The target is a bacterial Toll/interleukin-1 receptor (TIR) domain-containing protein, and the binder is a nanobody. The site is a mostly helical surface, with adjoining loops, that mixes hydrophobic and charged side chains.

Target sequence: MKVFISHAHQDETLARKVAAVLEADGLDVWDGSEIVPGENWAEKISQALKESEAMVVLLTPDALSNNWVRREIEYALSNKAYSKRLIPVLVGLPEDIPAENIPWILRHMKMINLPQHGMIEEEIQQIAEALKEVA

Starting nanobody: QVQLQESGGGLVQAGGSLRLSCAASGTLLGISAMGWYRQAPGKEREFVAAIIRNGFANYADSVKGRFTISRDNAKNTVYLQMNSLKPEDTAVYYCAVEDIYFEDWTIKTYWGQGTQVTVSS

In silico complex, binder last:
Amino acid sequence: MKVFISHAHQDETLARKVAAVLEADGLDVWDGSEIVPGENWAEKISQALKESEAMVVLLTPDALSNNWVRREIEYALSNKAYSKRLIPVLVGLPEDIPAENIPWILRHMKMINLPQHGMIEEEIQQIAEALKEVA
Amino acid sequence: QVQLQESGGGLVQAGGSLRLSCAASGTLLGISAMGWYRQAPGKEREFVAAIIRNGFANYADSVKGRFTISRDNAKNTVYLQMNSLKPEDTAVYYCAVEDIYFEDWTIKTYWGQGTQVTVSS
């Protein structure tokens, strides 16, 4: 299963931690770290979306204000390959993202809650467990 | 603007079945989720089931295995097949539609007027 991690640039440290845990579990993960300076990053993102079949979305205030993260979520919700393999991950405290800014379709996908940045690997492992259940 | 027309409620004995329908009139412009909430007397409205355009469905734990949601995209109509009904399922069932515009992250939610489901013991 190839997994796309959708995240804002500001959250790339957390995204790499999540990727490392998922890769340790044998998943093939794309988190944007493979883009070399000078490459067309929009084309690389588009190719990764087409090649992936699951998405983990790191929901932070930065992510929801990011046009690319929004487009990636739209792609996943529109594509049958992703339809049950979209794992929303709320990062931070519930008050950091008002409930009216999270569509009910995402809220009812049994969101994973990671209450703080820099959290321990055991909490991140919940994402790997969720992906295995939908595989 | 979108209007929702619910039908199919009623009185049924425990163990029985009902099928709810909800037709959406008007234009849905984004990715839409259609589904059902319910509210029993003296309780808060609770999620029952939802389905998106591509057929992916999600259910509350209390109804999994007994209720099946489906939609007809050409008619913008959502259906809820309710089997093995229990007195605890007695509630007003509300159709809901959420239309999401990803360009500006606009979320519009539409509610029906509700249809009564009563399950006698």

Nanobody numbering is sequential rather than following an antibody scheme, and every edit is to the binder. All structures and binding outcomes here come from computation, not experiment. Each step is compared with the parent sequence, the best design up to that point.

## Step 1: positions 50 and 52

Do p.Ala50Val and p.Ile52Leu leave the target bound more firmly than the parent sequence does?

Prediction: Yes, more firmly, and both edits are carried forward. In CDR2, Ala50 touches target Trp104, and the larger Val50 also reaches target Ile105. Leu52 keeps Ile52's contact with target Ile105 but gives up Leu77, while binder Ala96 loses target Trp104. The hydrophobic fit may be better, though neither edit can be credited alone.

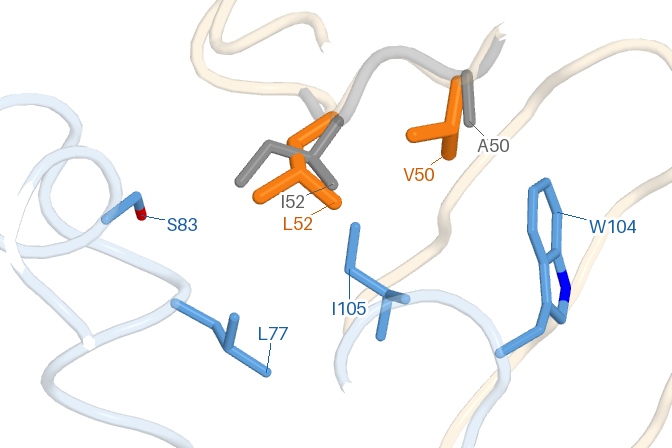
Edits p.Ile52Leu and p.Ala50Val beside target Leu77, Trp104 and Ile105, with old side chains gray, new ones orange and target residues blue. Here and below, any dashes link polar atoms that lie close in one sampled model; only those that persist from model to model count as bonds in the text.

## Step 2: positions 55 and 102

Would p.Gly55Ser and p.Phe102Lys make the binder hold the target any differently?

Prediction: Yes, far more weakly. In the parent sequence, Gly55 only grazes target Lys80, while Phe102 of CDR3 lies against target Arg70, Ile73, Glu74 and Leu77. The variant cannot be placed reliably. Replacing a partly buried ring with a charged chain is a plausible cause.

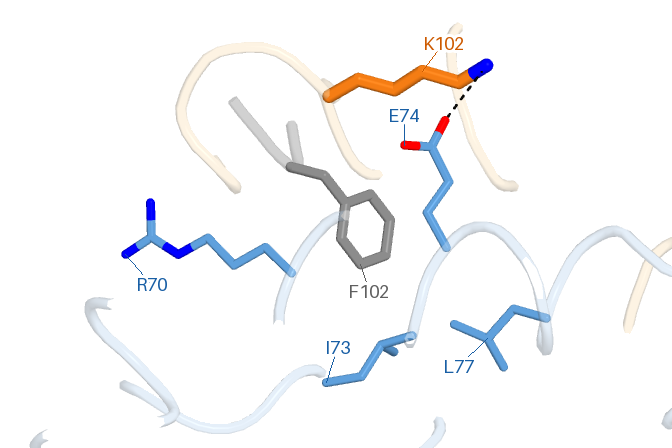
Edit p.Phe102Lys with target Arg70, Ile73, Glu74 and Leu77.

## Step 3: positions 56 and 102

Might the variant with p.Phe56Gly and p.Phe102Glu be expected to bind more poorly?

Prediction: Yes, much poorer binding is expected. Phe56 of CDR2 rests against target Ser83 and Lys84, and glycine removes that side chain entirely. Glutamate at 102 would bring negative charge near target Glu74. No dependable complex emerges, and either edit could be responsible.

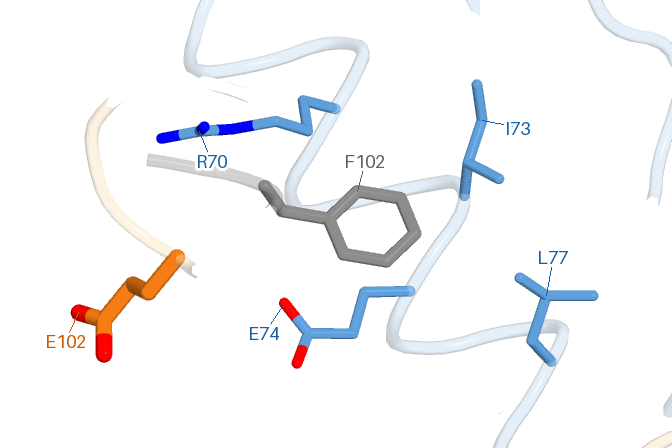
Edit p.Phe102Glu with target Arg70, Ile73, Glu74 and Leu77.

## Step 4: positions 56 and 102

How do p.Phe56His and p.Phe102Met affect the thermodynamic favourability of binding?

Prediction: It goes down sharply, and the binding geometry is uncertain. Histidine offers a smaller, more polar ring to target Ser83 and Lys84. Methionine stays hydrophobic but lacks a flat face for the target helix around Ile73. Even these milder replacements seem inadequate together.

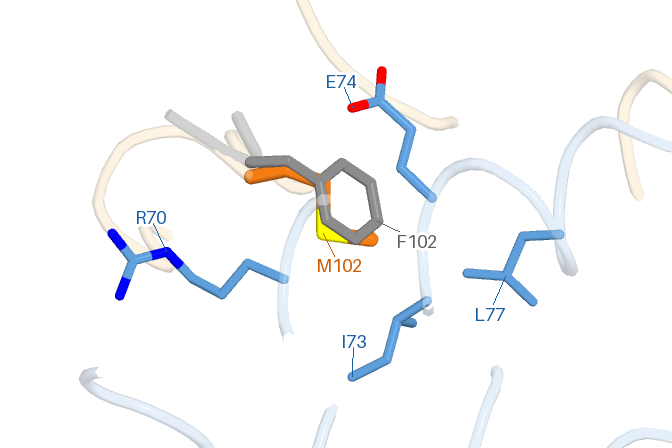
Edit p.Phe102Met with target Arg70, Ile73, Glu74 and Leu77.

## Step 5: positions 102 and 105

With p.Phe102Leu and p.Trp105Phe, is the target held more firmly than by the parent sequence?

Prediction: No, far less firmly. Binder Trp105 covers target Leu64, Arg70, Ile73 and Pro103 and hydrogen-bonds to the backbone of target Asn101. Phenylalanine is smaller and has no ring NH, while leucine shrinks the neighbouring contact at 102. The variant has no trustworthy placement, suggesting that hydrophobicity alone is insufficient.

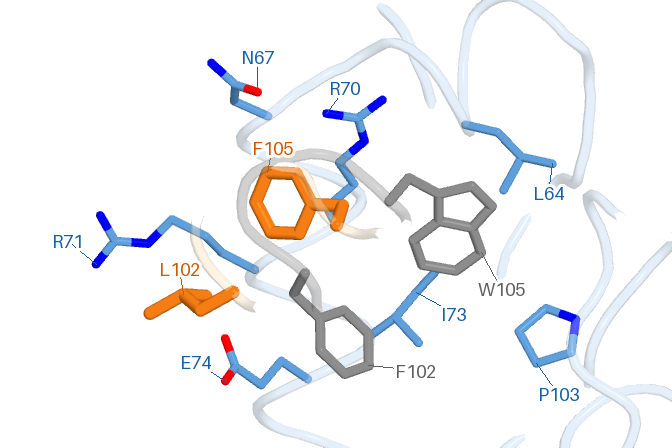
Edits p.Trp105Phe and p.Phe102Leu, laid onto the earlier design's pose, with target Leu64, Arg70, Ile73, Glu74 and Pro103.

## Step 6: positions 58 and 102

Would p.Asn58Tyr and p.Phe102His change how strongly the binder binds?

Prediction: Yes, it binds much more weakly. Asn58 in CDR2 hydrogen-bonds to the backbone of target His108, where tyrosine might be too bulky. Histidine keeps a ring at 102 but adds polarity beside target Ile73 and Leu77. With no reliable complex, both explanations remain inferences.

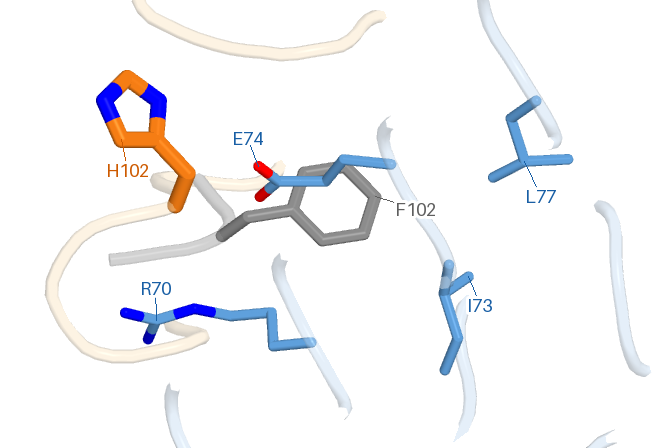
Edit p.Phe102His with target Arg70, Ile73, Glu74 and Leu77.

## Step 7: positions 56 and 100

Should poorer binding be expected from p.Phe56Trp with p.Ile100Trp?

Prediction: Yes, far poorer. Phe56 meets target Ser83 and Lys84, and Ile100 of CDR3 meets target Pro103. Tryptophan enlarges both side chains, and the variant finds no convincing fit. One or both positions may lack the room.

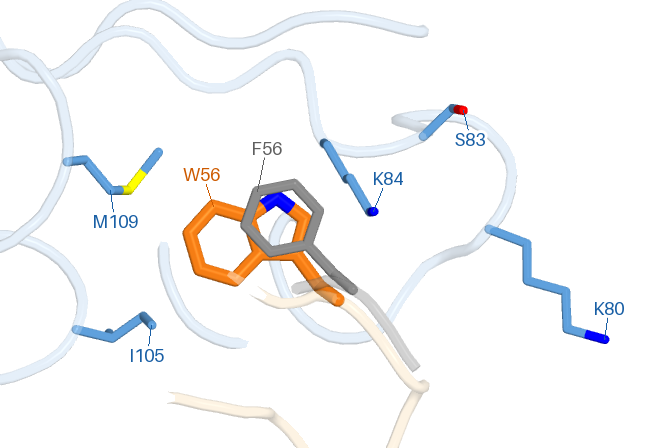
Edit p.Phe56Trp with target Lys80, Ser83, Lys84, Ile105 and Met109.

## Step 8: positions 58 and 109

What do p.Asn58Val and p.Thr109Asp do to the thermodynamic favourability of binding?

Prediction: It goes up, and both edits join the parent sequence. Val58 trades asparagine's backbone hydrogen bond for nonpolar contact with target His108. In CDR3, Thr109 has no lasting contact, and Asp109 merely brushes target Trp104. Binder Leu52 now reaches target Leu77 and binder Ala96 regains target Trp104, while binder Glu98 loses a hydrogen bond to the target Ile105 backbone. Better packing may outweigh the lost bonds.

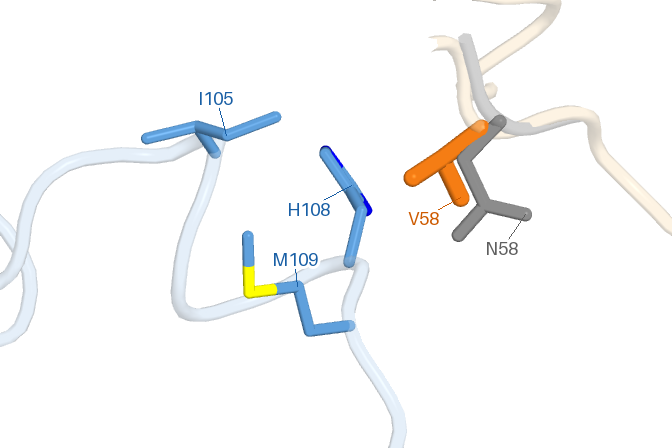
Edit p.Asn58Val with target Ile105, His108 and Met109.

## Step 9: positions 58 and 103

Do p.Val58Asn and p.Glu103Asp give a firmer grip on the target than the parent sequence has?

Prediction: No, a less firm one. Asn58 restores the hydrogen bond to the target His108 backbone, and binder Glu98 recovers its bond to target Ile105. In CDR3, Asp103 keeps Glu103's backbone bond to target Arg70. Extra hydrogen bonds do not help this variant, which suggests valine suits position 58 better, although the reversal is not tested alone.

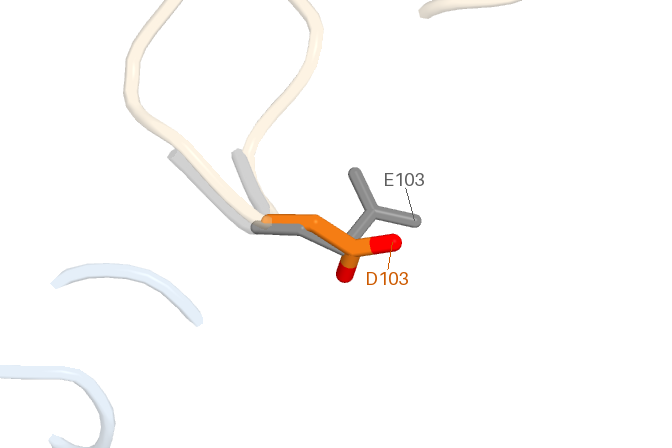
Edit p.Glu103Asp, with no target residue close enough to be drawn.

## Step 10: positions 104 and 107

Would the binder bind any differently with p.Asp104Ser and p.Ile107Ser?

Prediction: Yes, far more weakly. Within CDR3, Asp104 only skims target Arg70, whereas Ile107 nestles against target Asn101, Ile102 and Pro103. The variant's position on the target is unresolved. Losing isoleucine's hydrophobic bulk seems the likelier cause, though Asp104 could help shape the loop.

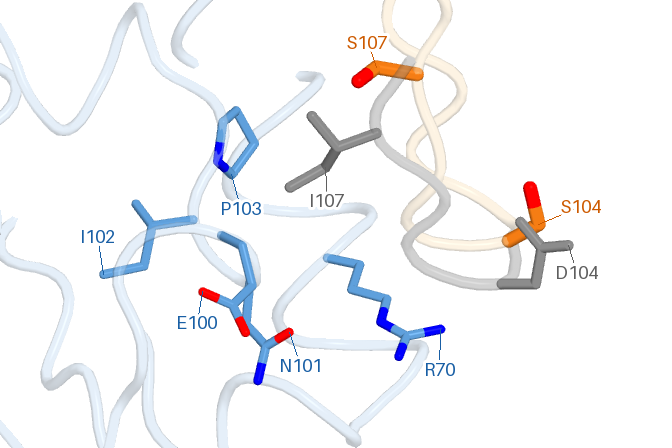
Edits p.Ile107Ser and p.Asp104Ser with target Arg70, Asn101, Ile102 and Pro103.

## Step 11: positions 50 and 99

Might p.Val50Ala with p.Asp99Gln be expected to bind the target more poorly?

Prediction: No; it should bind better, and it becomes the parent sequence. Ala50 keeps target Trp104 but gives up Ile105, and binder Ala33 now touches both. Binder Ile31 shifts from target Glu74 to Ser78, and binder Leu52 loses target Leu77. Neither Asp99 nor Gln99 in CDR3 makes a lasting contact. The smaller residue at 50 may let the surfaces settle differently, or removing the charge at 99 may help indirectly.

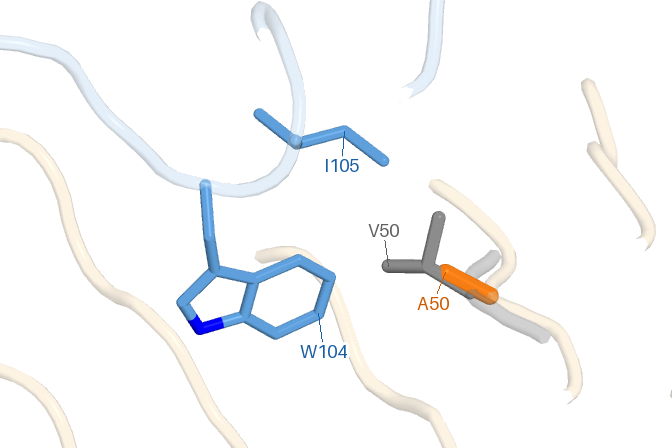
Edit p.Val50Ala with target Trp104 and Ile105.

## Step 12: positions 32 and 103

How is the thermodynamic favourability of binding affected by p.Ser32Asn and p.Glu103Asp?

Prediction: It is essentially unaffected, so the parent sequence stays. Position 32 in CDR1 makes no persistent contact with either residue. Asp103 retains the backbone bond to target Arg70 and adds a salt bridge with target Arg71. That bridge brings no evident gain, perhaps because water competes for exposed charges.

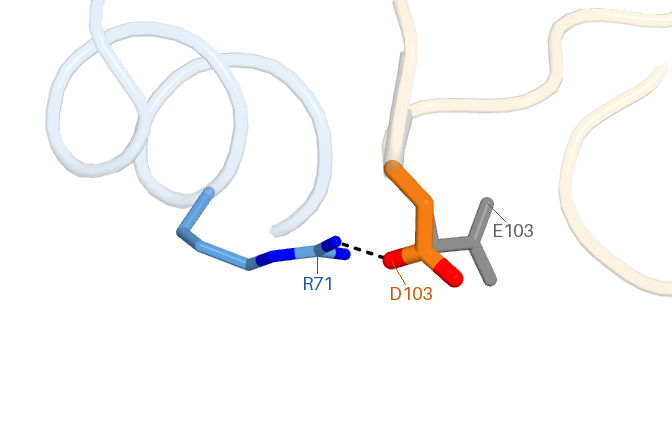
Edit p.Glu103Asp with target Arg71.

## Step 13: positions 29 and 103

Is the target bound more firmly after p.Leu29Ser and p.Glu103Asp?

Prediction: No, about as firmly, and the edits are not kept. Neither Leu29 nor Ser29 in CDR1 engages the target steadily. Asp103 again bonds to target Arg70 through its backbone, this time without the salt bridge. Its apparent neutrality here and in step 12 points further to position 58 as the cause in step 9.

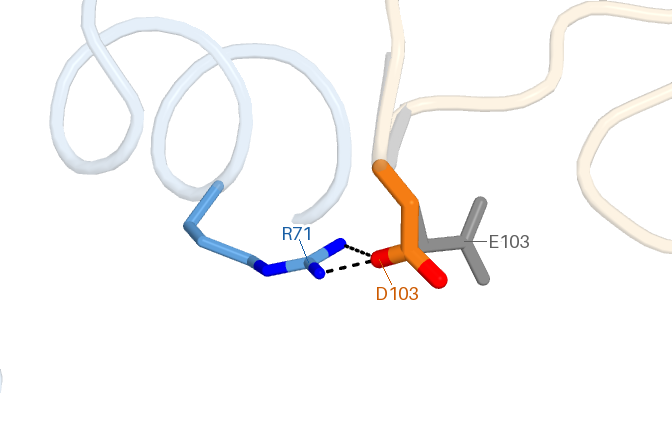
Edit p.Glu103Asp with target Arg71.

## Step 14: positions 31 and 33

Would p.Ile31Ser and p.Ala33Thr alter the strength of binding?

Prediction: No, essentially not, and the parent sequence is retained. In CDR1, Ser31 gives up Ile31's contacts with target Leu77 and Ser78, while Thr33 touches target Trp104 and Ile105 as alanine does. Binder Phe47 and Glu98 gain interactions with target Trp104, and binder Leu52 regains target Leu77, but binder Phe102 loses target Arg70. These gains and losses may cancel.

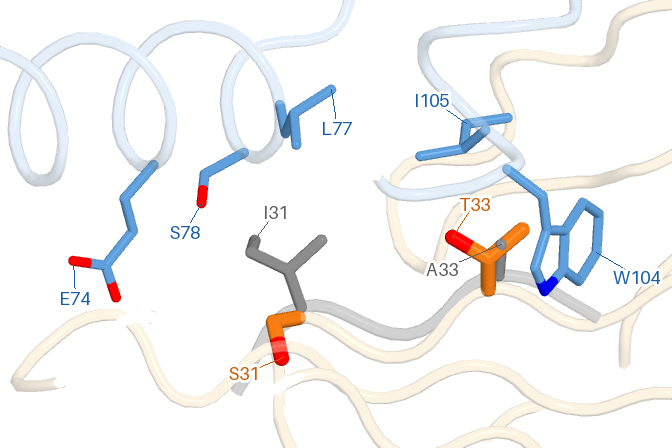
Edits p.Ala33Thr and p.Ile31Ser with target Glu74, Leu77, Ser78, Trp104 and Ile105.

## Step 15: positions 56 and 104

Is the variant with p.Phe56Gln and p.Asp104Tyr likely to bind more poorly?

Prediction: Yes, much more poorly. Gln56 keeps target Ser83 and Lys84 but loses Phe56's contact with target Met109. Tyr104, like Asp104, hardly reaches target Arg70. Binder Ile31 and Ala33 lose contacts, while binder Tyr37 and Leu52 gain some. A polar chain may replace the ring at 56 poorly, but the contacts do not fully explain so large a drop.

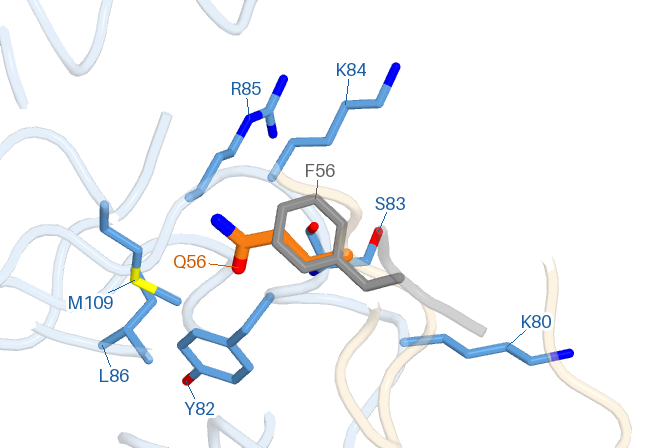
Edit p.Phe56Gln with target Lys80, Ser83, Lys84 and Met109.

## Step 16: positions 54 and 102

How does the thermodynamic favourability of binding respond to p.Asn54Tyr and p.Phe102Lys?

Prediction: It goes down steeply. Asn54 in CDR2 hydrogen-bonds to target Ser83 and the Leu77 backbone. Tyr54 spreads over target Leu77 to Lys80 and Ser83 but forms neither bond. Lys102 keeps only target Glu74, losing Phe102's contacts with target Arg70 and Ile73. Either loss could matter, and the second echoes the earlier replacements at 102.

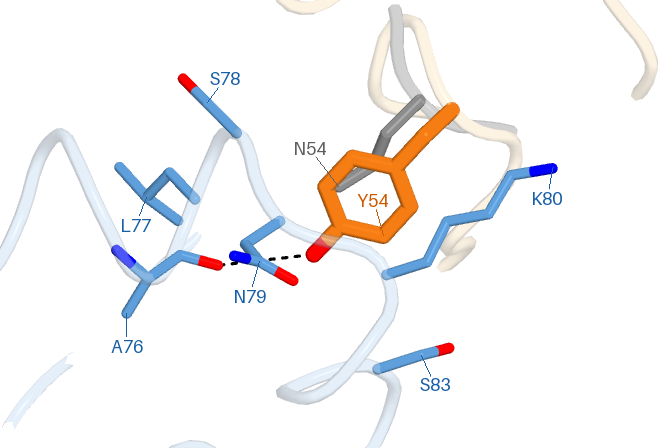
Edit p.Asn54Tyr with target Leu77, Ser78, Asn79, Lys80 and Ser83.

## Step 17: positions 33 and 105

Do p.Ala33Leu and p.Trp105Phe leave the target more firmly bound?

Prediction: No, far less firmly, with no credible arrangement of the complex. Ala33 already touches target Trp104 and Ile105, so leucine may crowd them. Phe105 would cover less of the patch around target Leu64 and Pro103, and its ring cannot donate a hydrogen bond to target Asn101. Either edit could account for the result.

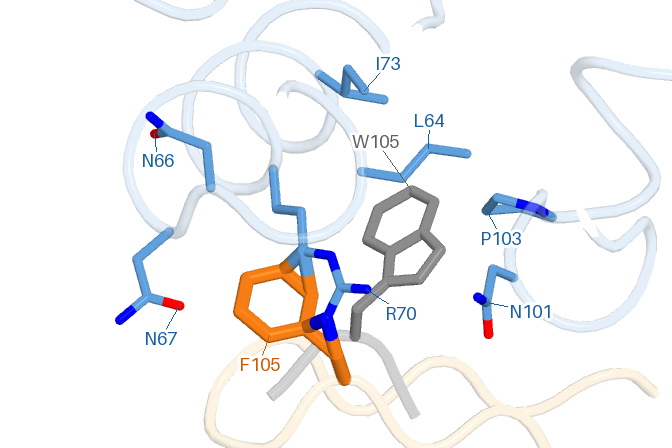
Edit p.Trp105Phe with target Leu64, Arg70, Ile73, Asn101 and Pro103.

## What this target wants from a binder

The best design is the one from step 11. It carries p.Ile52Leu, p.Asn58Val, p.Asp99Gln and p.Thr109Asp, with position 50 back to alanine. Its interface is modelled with confidence, and it is predicted to bind far better than the starting nanobody.

Final nanobody: QVQLQESGGGLVQAGGSLRLSCAASGTLLGISAMGWYRQAPGKEREFVAAILRNGFAVYADSVKGRFTISRDNAKNTVYLQMNSLKPEDTAVYYCAVEQIYFEDWTIKDYWGQGTQVTVSS

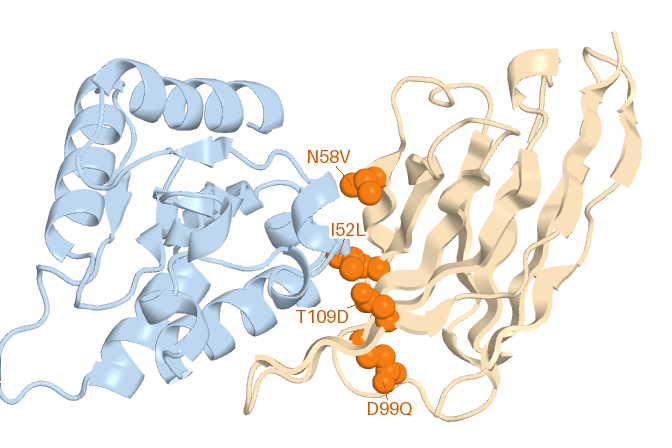
The whole final complex, with the target pale blue, the binder pale orange and side chains that differ from the start as orange spheres.

Because edits come in pairs, preferences at single positions are inferred. In CDR3, the predictions favor large aromatic side chains: Phe102 against target Arg70, Ile73 and Glu74, and Trp105 between target Leu64 and Pro103. They also favor retaining hydrophobic Ile100 and Ile107 by target Pro103. Binder Glu98, never edited, hydrogen-bonds to the backbone of target Trp104 and Ile105.

Around target Trp104, Ile105 and His108, the predictions favor compact residues: alanine or threonine at binder 33, alanine at 50, leucine at 52 and valine at 58. Further along, they favor hydrogen-bonding Asn54 by target Leu77 and Ser83, and Phe56 over target Lys84 and Met109. Binder positions 29, 31, 32 and 103 appear more forgiving.

The predictions argue against replacing binder Phe56, Phe102 or Trp105, since every variant that does so fares far worse. They also discourage added bulk at 33, 54, 58 or 100, serine at 107, and relying on an extra hydrogen bond or salt bridge to strengthen binding.